Side-chain substitutions in a nanobody against the ribonuclease P protein

The target is the protein component of ribonuclease P, a tRNA-processing enzyme, from Desulfovibrionales. Its site combines hydrophobic residues on strands with charged and polar residues on helices and loops.

Target sequence: MSRLAWNKERRLLRSPEFKACYEQGKKHFTRSFILFILKRSSPGPGIRLGLTVSKKMGHAVARNRIKRVVREYFRLHQFDFDLPLDVVVVPKRNLEAKQLTLALATEEFTPLLSRLRAEAAAS

Starting nanobody (VHH) sequence: EVQLVESGGGVVQPGGSLRLSCAASGFTYSWYLDEWVRQAPGKGPEWVSSISDSGGDIYYADSVKGRFTISRDNSKNTLYLQMNSLRPEDTALYYCAREGIEDGEWESKSSQGTLVTVSS

The two are predicted to dock like this:
Amino acid sequence: MSRLAWNKERRLLRSPEFKACYEQGKKHFTRSFILFILKRSSPGPGIRLGLTVSKKMGHAVARNRIKRVVREYFRLHQFDFDLPLDVVVVPKRNLEAKQLTLALATEEFTPLLSRLRAEAAAS
Amino acid sequence: EVQLVESGGGVVQPGGSLRLSCAASGFTYSWYLDEWVRQAPGKGPEWVSSISDSGGDIYYADSVKGRFTISRDNSKNTLYLQMNSLRPEDTALYYCAREGIEDGEWESKSSQGTLVTVSS
């Protein structure tokens, strides 16, 4: 079966990995998100994703919706943007969880990732 | 101890102006985003505006665009919200928040709030 799975090795799981993105990564802003993006020296499994969704974003249901939609975007596009990047995504307070859809995430993330892919190819 | 202390709330007539201040102290964040949030009686919190630590990224809720201006004075470590053309529906408890990175971790702090009442 050729279902798009999201392997554990594509997840940022540990505090030092988040710390590296925050301290050494470049900040990228979209309308609804802040992304901290760190280029890895090892090629690894492509983009590894971490999420910081604080309680300011609402109750658990709202926070879980944000996490689900963002993870779904990166899962579906994992081979479109096969780049050695560690990415921490932080939703901005102006994001309304009820309004977040895969389409909105695509509008915000795909242009950014396409630019990063193009930049990596030109080097 | 990290602190956010806001001031400048009060009672004002419709069409009037107020300037809110939020003084920050004790923070060691390497990067942060400052925000104004309001909560009207009987309603949930409503985001108003945000500004990055450099001042280069500024955002407003649609309900306040053109009337409110967020700014900061980094020499005083103080965040401001200039509120013009105030309306009764702007009546709320206004508080400031700072979110950012301290020693590689995401941190958040909010103030207690200052009441703004817009009534004739």
């Amino acid at each position: 079966m050729s279902r798009l799975a999201w392997n554990k090795e594509r997840r940022l799981l540990r505090s030092p990995e988040f710390k590296a993105c925050y301290e050494q990564g470049k900040k990228h802003f979209t309308r609804s998100f802040i992304l901290f993006i760190l280029k890895r020296s090892s090629p690894g499994p492509g983009i590894r994703l971490g999420l910081t969704v604080s309680k300011k974003m609402g109750h658990a249901v709202a926070r879980n919706r944000i996490k689900r939609v963002v993870r779904e975007y990166f899962r579906l596009h994992q081979f479109d943007f096969d780049l050695p990047l560690d990415v921490v995504v932080v939703p901005k307070r102006n994001l309304e969880a009820k309004q977040l859809t895969l389409a909105l995430a695509t509008e915000e993330f795909t242009p950014l990732l396409s630019r990063l892919r193009a930049e990596a190819a030109a080097s | 101890e990290v602190q956010l202390v806001e001031s400048g709330g009060g009672v004002v007539q419709p069409g009037g102006s107020l300037r809110l201040s939020c003084a920050a102290s004790g923070f060691t964040y390497s990067w942060y985003l400052d925000e104004w949030v309001r909560q009207a009686p009987g309603k949930g919190p409503e985001w108003v505006s945000s500004i990055s630590d450099s001042g280069g990224d500024i955002y407003y809720a649609d309900s306040v665009k053109g009337r409110f201006t967020i700014s900061r004075d980094n020499s005083k470590n103080t965040l401001y919200l200039q509120m013009n053309s105030l309306r009764p529906e702007d009546t709320a408890l206004y508080y400031c928040a700072r979110e950012g990175i301290e020693d590689g971790e995401w941190e958040s702090k909010s103030s207690q709030g200052t009441l703004v009442t817009v009534s004739s």

Numbering runs sequentially along each chain and follows no antibody scheme. All structures and effects on binding are computed estimates, plausible but unmeasured. Each candidate modifies the running best, initially the starting nanobody.

Candidate 1 is p.Asp57Gln/p.Gly104Asn. Binder Asp57 rests against target Phe29, while Gly104 grazes target Lys19, Tyr22 and Glu23. The predicted verdict is a loss. No reliable pose emerges, and neither substitution can be blamed alone.

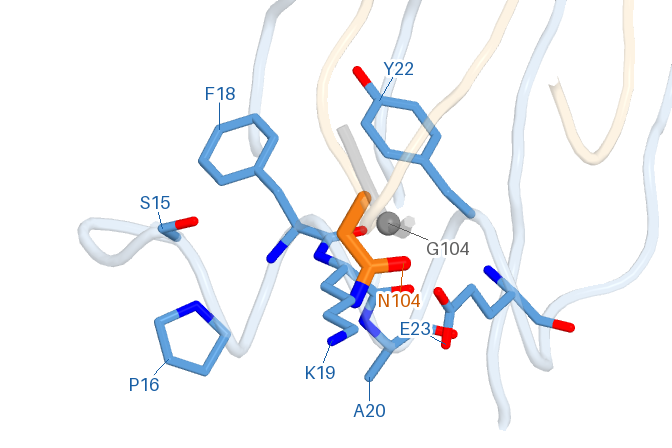
p.Gly104Asn overlaid on the earlier pose near Lys19, Tyr22 and Glu23, with the old residue gray, the new one orange and these target residues blue. Only one of the repeated predictions is pictured each time, with dashes for its possible hydrogen bonds; the text goes by what most predictions agree on, which may be fewer bonds.

Candidate 2 is p.Trp31Tyr/p.Glu99Asp. Trp31 lies against target Lys27 and Phe36, and Glu99 forms salt bridges with target Lys56 and Arg93. Of the variant and the running best, the better predicted binder is the running best. Both side chains shrink, but the pose is too uncertain to show which matters.

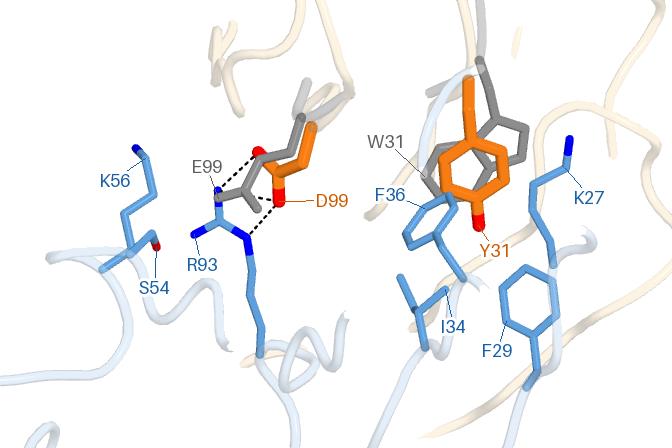
p.Trp31Tyr/p.Glu99Asp with target Lys27, Phe36, Lys56 and Arg93.

Candidate 3, p.Glu35Ser, replaces a glutamate salt-bridged to target Arg93. In summary, the prediction is an improvement, and this becomes the running best. Ser35 only brushes Arg93, so its own contacts do not explain the gain.

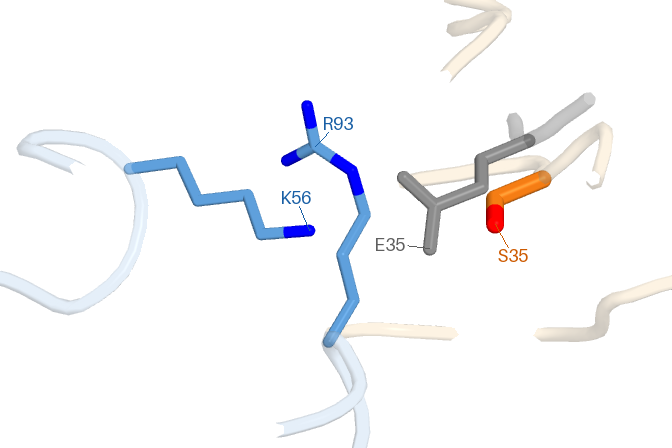
p.Glu35Ser with target Lys56 and Arg93.

Candidate 4 is p.Glu99Pro. In the running best, Glu99 lies against target Arg93 and pairs with its charge. The computed verdict is a large loss, without a dependable pose. Proline removes the charge and constrains the backbone, and either could hurt.

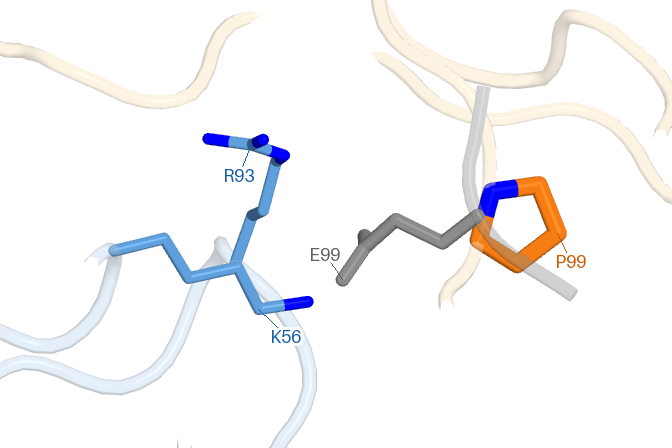
p.Glu99Pro overlaid on the earlier pose, near target Lys56 and Arg93.

Candidate 5 is p.Gly104Asn alone. The Gly104 backbone now hydrogen-bonds to target Glu23. Of the two designs, the running best is expected to bind better. Asn104 hydrogen-bonds to target Ser15 instead. Binder Tyr32 and Leu33 gain contacts, but Trp31 leaves target Lys27, Phe29 and Phe36, probably a poor exchange.

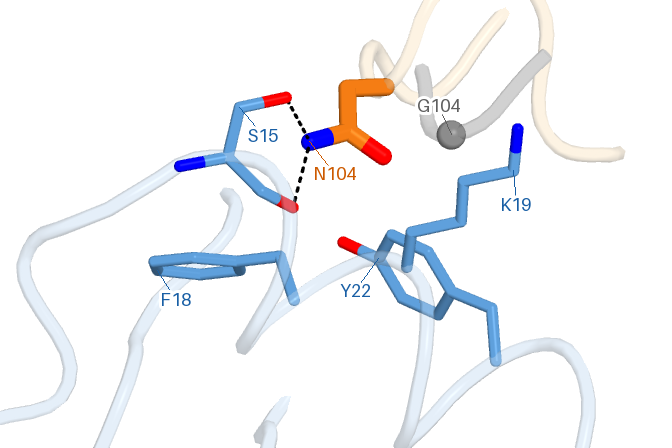
p.Gly104Asn near target Ser15, Lys19 and Tyr22, with the old binder overlaid on the new pose.

Candidate 6, p.Ser35Glu/p.Ser108Ala, replaces two serines that lightly touch target Arg93. The prediction amounts to a large setback. The variant cannot be placed reliably, and the two effects cannot be separated.

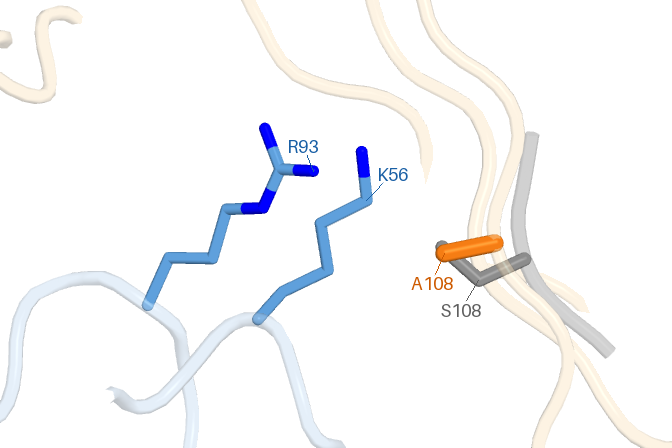
p.Ser108Ala with target Lys56 and Arg93.

Candidate 7 is p.Trp31Tyr. Trp31 now covers Lys27, Phe29, Ile34 and Phe36 on the target's strands. The modelled verdict is a large loss. No trustworthy pose results, but tyrosine's smaller ring may cover this mostly hydrophobic patch less well.

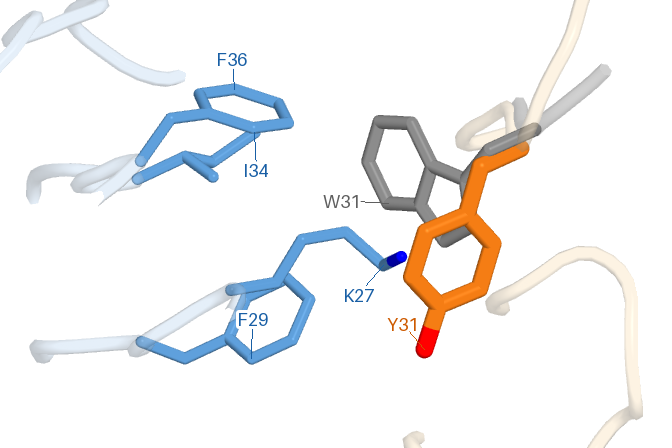
p.Trp31Tyr overlaid on the earlier pose, near target Lys27, Phe29, Ile34 and Phe36.

Candidate 8 is p.Trp106Tyr. Trp106 sits against target Tyr22, Phe36, Thr52 and Val90. Between the two designs, the running best is by far the better predicted binder. The variant's pose is uncertain; the surface plausibly needs the full breadth of an indole.

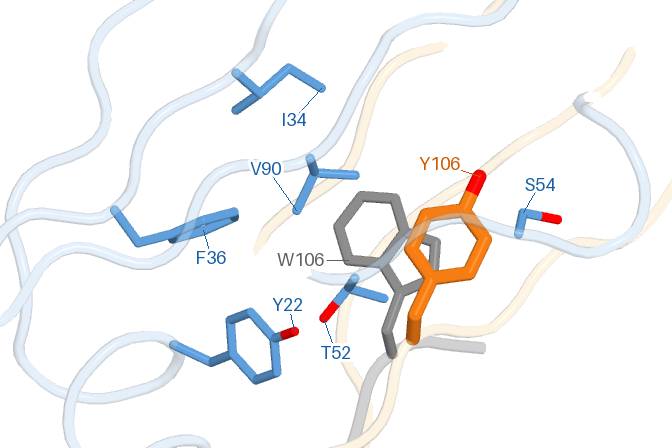
p.Trp106Tyr with target Tyr22, Phe36, Thr52 and Val90.

Candidate 9, p.Gly104Thr, replaces the glycine whose backbone bonds to target Glu23. In summary, a large setback is predicted, with no reliable pose. As with asparagine, a side chain may crowd the target helix or disfavor the loop's shape.

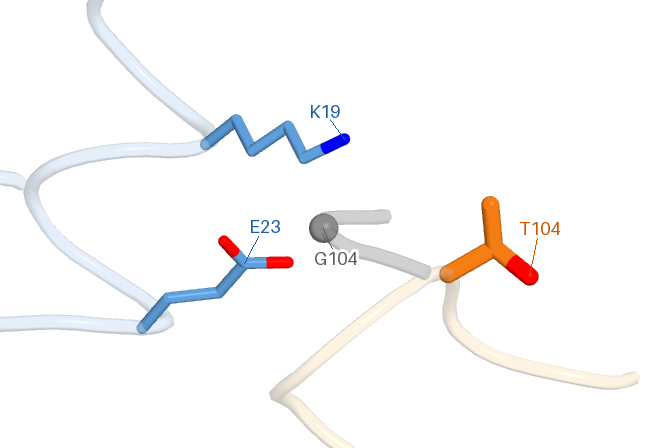
p.Gly104Thr overlaid on the earlier pose, near target Lys19 and Glu23.

Candidate 10 is p.Ser108Asp. Ser108 only skims target Arg93. The predicted verdict is a gain, and Asp108 joins Ser35 in the running best. The aspartate forms a salt bridge with Arg93, so charge pairing is the likely reason.

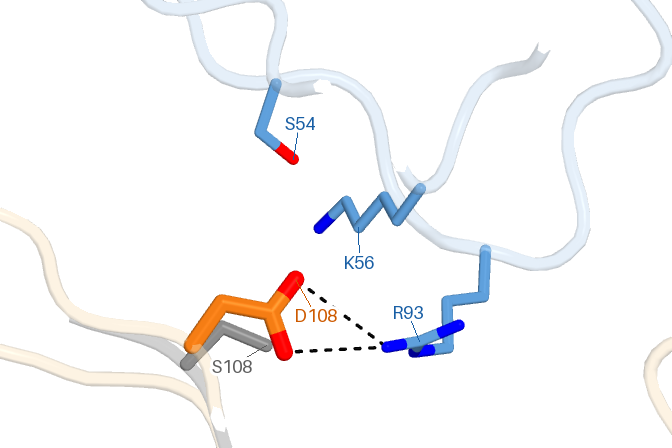
p.Ser108Asp with target Ser54, Lys56 and Arg93.

Candidate 11 is p.Ile101Trp. Ile101 nestles against target Tyr22 and Phe36. Of the two designs, the running best is expected to bind far better. The variant has no dependable pose; tryptophan may be too bulky beside these rings.

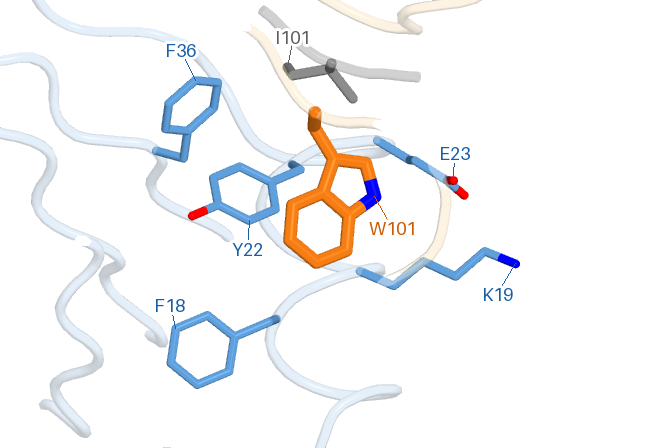
p.Ile101Trp with target Phe18, Tyr22 and Phe36.

Candidate 12 is p.Asp103Tyr. Asp103 forms a salt bridge with target Lys19 but also sits near the like charge of target Glu23. The computed result is a large setback. Tyr103 finds no steady partner, and binder Trp31 loses contacts while Tyr32 and Leu33 gain some. The salt bridge seems to be worth more than relief from repulsion.

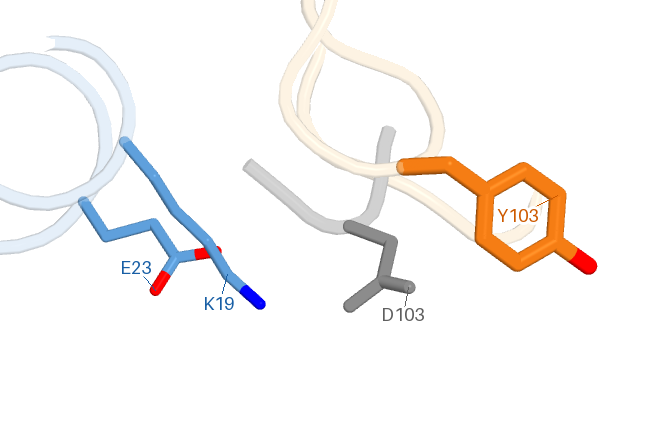
p.Asp103Tyr with target Lys19 and Glu23.

Candidate 13, p.Ile101Leu, exchanges the isoleucine against target Tyr22 and Phe36 for its isomer. The modelled verdict is a large loss. Leu101 touches the same rings, though binder Tyr59 loses target Lys92. The contacts hardly explain so large an effect, but isoleucine's branching may help shape the loop.

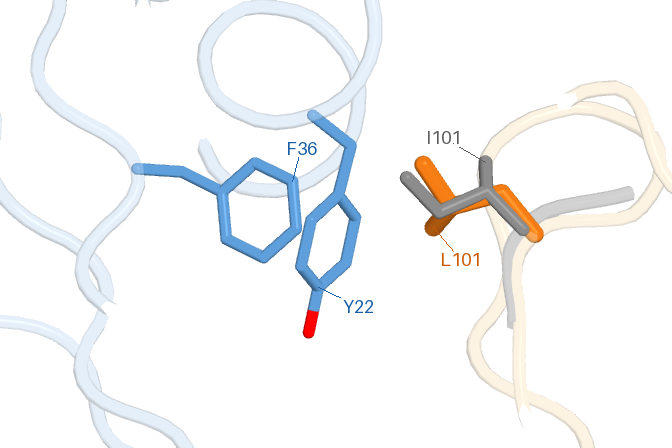
p.Ile101Leu with target Tyr22 and Phe36.

Candidate 14 is p.Ser35Thr/p.Asp108Leu. Ser35 brushes target Arg93, and Asp108 pairs with its charge. Of the variant and the running best, the prediction strongly favors the running best. The pose is unresolved. Losing the salt bridge probably hurts, though Thr35 may contribute.

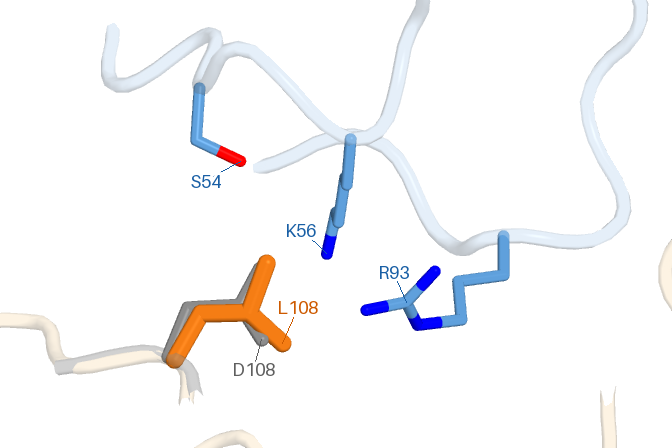
p.Asp108Leu overlaid on the earlier pose, near target Ser54, Lys56 and Arg93.

Candidate 15 is p.Gly104His/p.Trp106Val. Gly104 bonds to target Glu23, and Trp106 contacts target Tyr22, Phe36, Thr52 and Val90. In summary, the prediction is a large setback. The pose shifts: His104 meets target Ser15, Lys19 and Tyr22, Val106 touches target Ser54, and binder Tyr32 partly takes over from Trp31. Either substitution could drive this rearrangement.

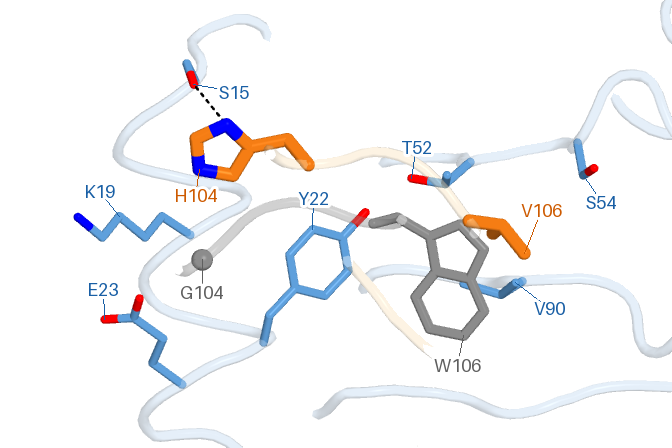
p.Gly104His/p.Trp106Val with target Ser15, Tyr22, Ser54 and Val90.

Candidate 16 is p.Ser35Glu/p.Asp57Tyr. Ser35 grazes target Arg93, and Asp57 now has no steady partner. The computed verdict is a gain, and both substitutions enter the running best. Tyr57 lies against target Phe29 and Lys92 and hydrogen-bonds to the latter. Glu35 regains its salt bridge with Arg93, while binder Glu99 loses its own. The added aromatic packing plausibly helps, but neither substitution is tested alone in this background.

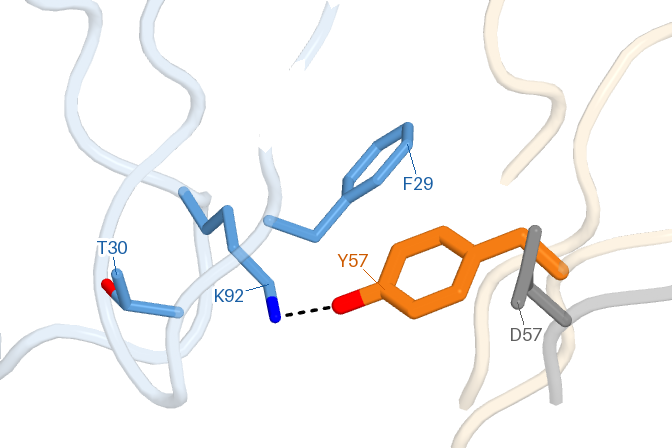
p.Asp57Tyr with target Phe29, Thr30 and Lys92.

Candidate 17 applies p.Trp31Tyr to this new background, where Trp31 still covers target Lys27, Phe29, Ile34 and Phe36. Of the two designs, the running best is much the better predicted binder. Again no reliable pose emerges, suggesting that the added contacts cannot make up for the smaller ring.

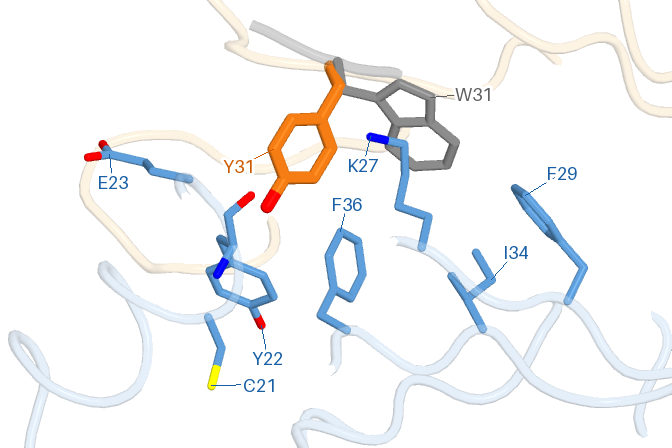
p.Trp31Tyr overlaid on the earlier pose, near target Tyr22, Lys27, Phe29, Ile34 and Phe36.

The best design overall is candidate 16, which has a confidently modelled interface and is predicted to bind far better than the start. Because position 35 returns to glutamate, its net change is p.Asp57Tyr/p.Ser108Asp.

Final sequence: EVQLVESGGGVVQPGGSLRLSCAASGFTYSWYLDEWVRQAPGKGPEWVSSISDSGGYIYYADSVKGRFTISRDNSKNTLYLQMNSLRPEDTALYYCAREGIEDGEWEDKSSQGTLVTVSS

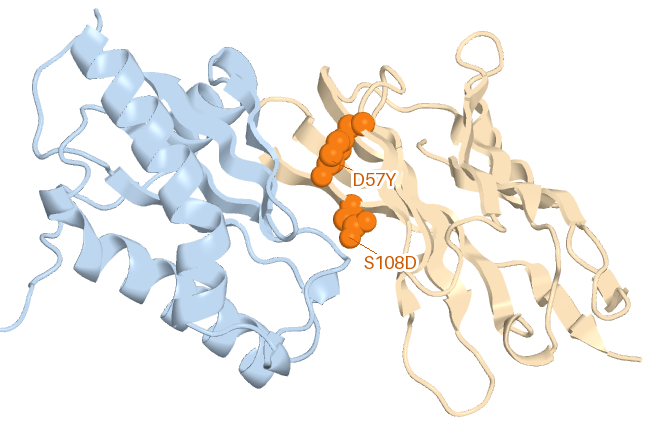
The final complex, with the target pale blue, the binder pale orange and side chains that differ from the start as orange spheres.

The predictions favor a binder that covers the target's hydrophobic patch with particular shapes: Trp31 over target Lys27, Phe29, Ile34 and Phe36, Trp106 over target Tyr22, Phe36, Thr52 and Val90, and Ile101 against target Tyr22 and Phe36. Tyr57 extends this packing toward target Lys92, although its support comes from a paired substitution.

Around that core, they favor acidic side chains facing the target's positive charges: binder Asp103 for Lys19, Glu99 for Lys56 and Asp108 for Arg93. Position 35 is less settled, since serine is preferred in the starting background, yet the best design carries glutamate.

The predictions argue against shrinking either tryptophan, exchanging Ile101 even for leucine, removing the acids at binder positions 99, 103 or 108, and giving Gly104 a side chain. New contacts that come at the expense of Trp31's packing are consistently disfavored.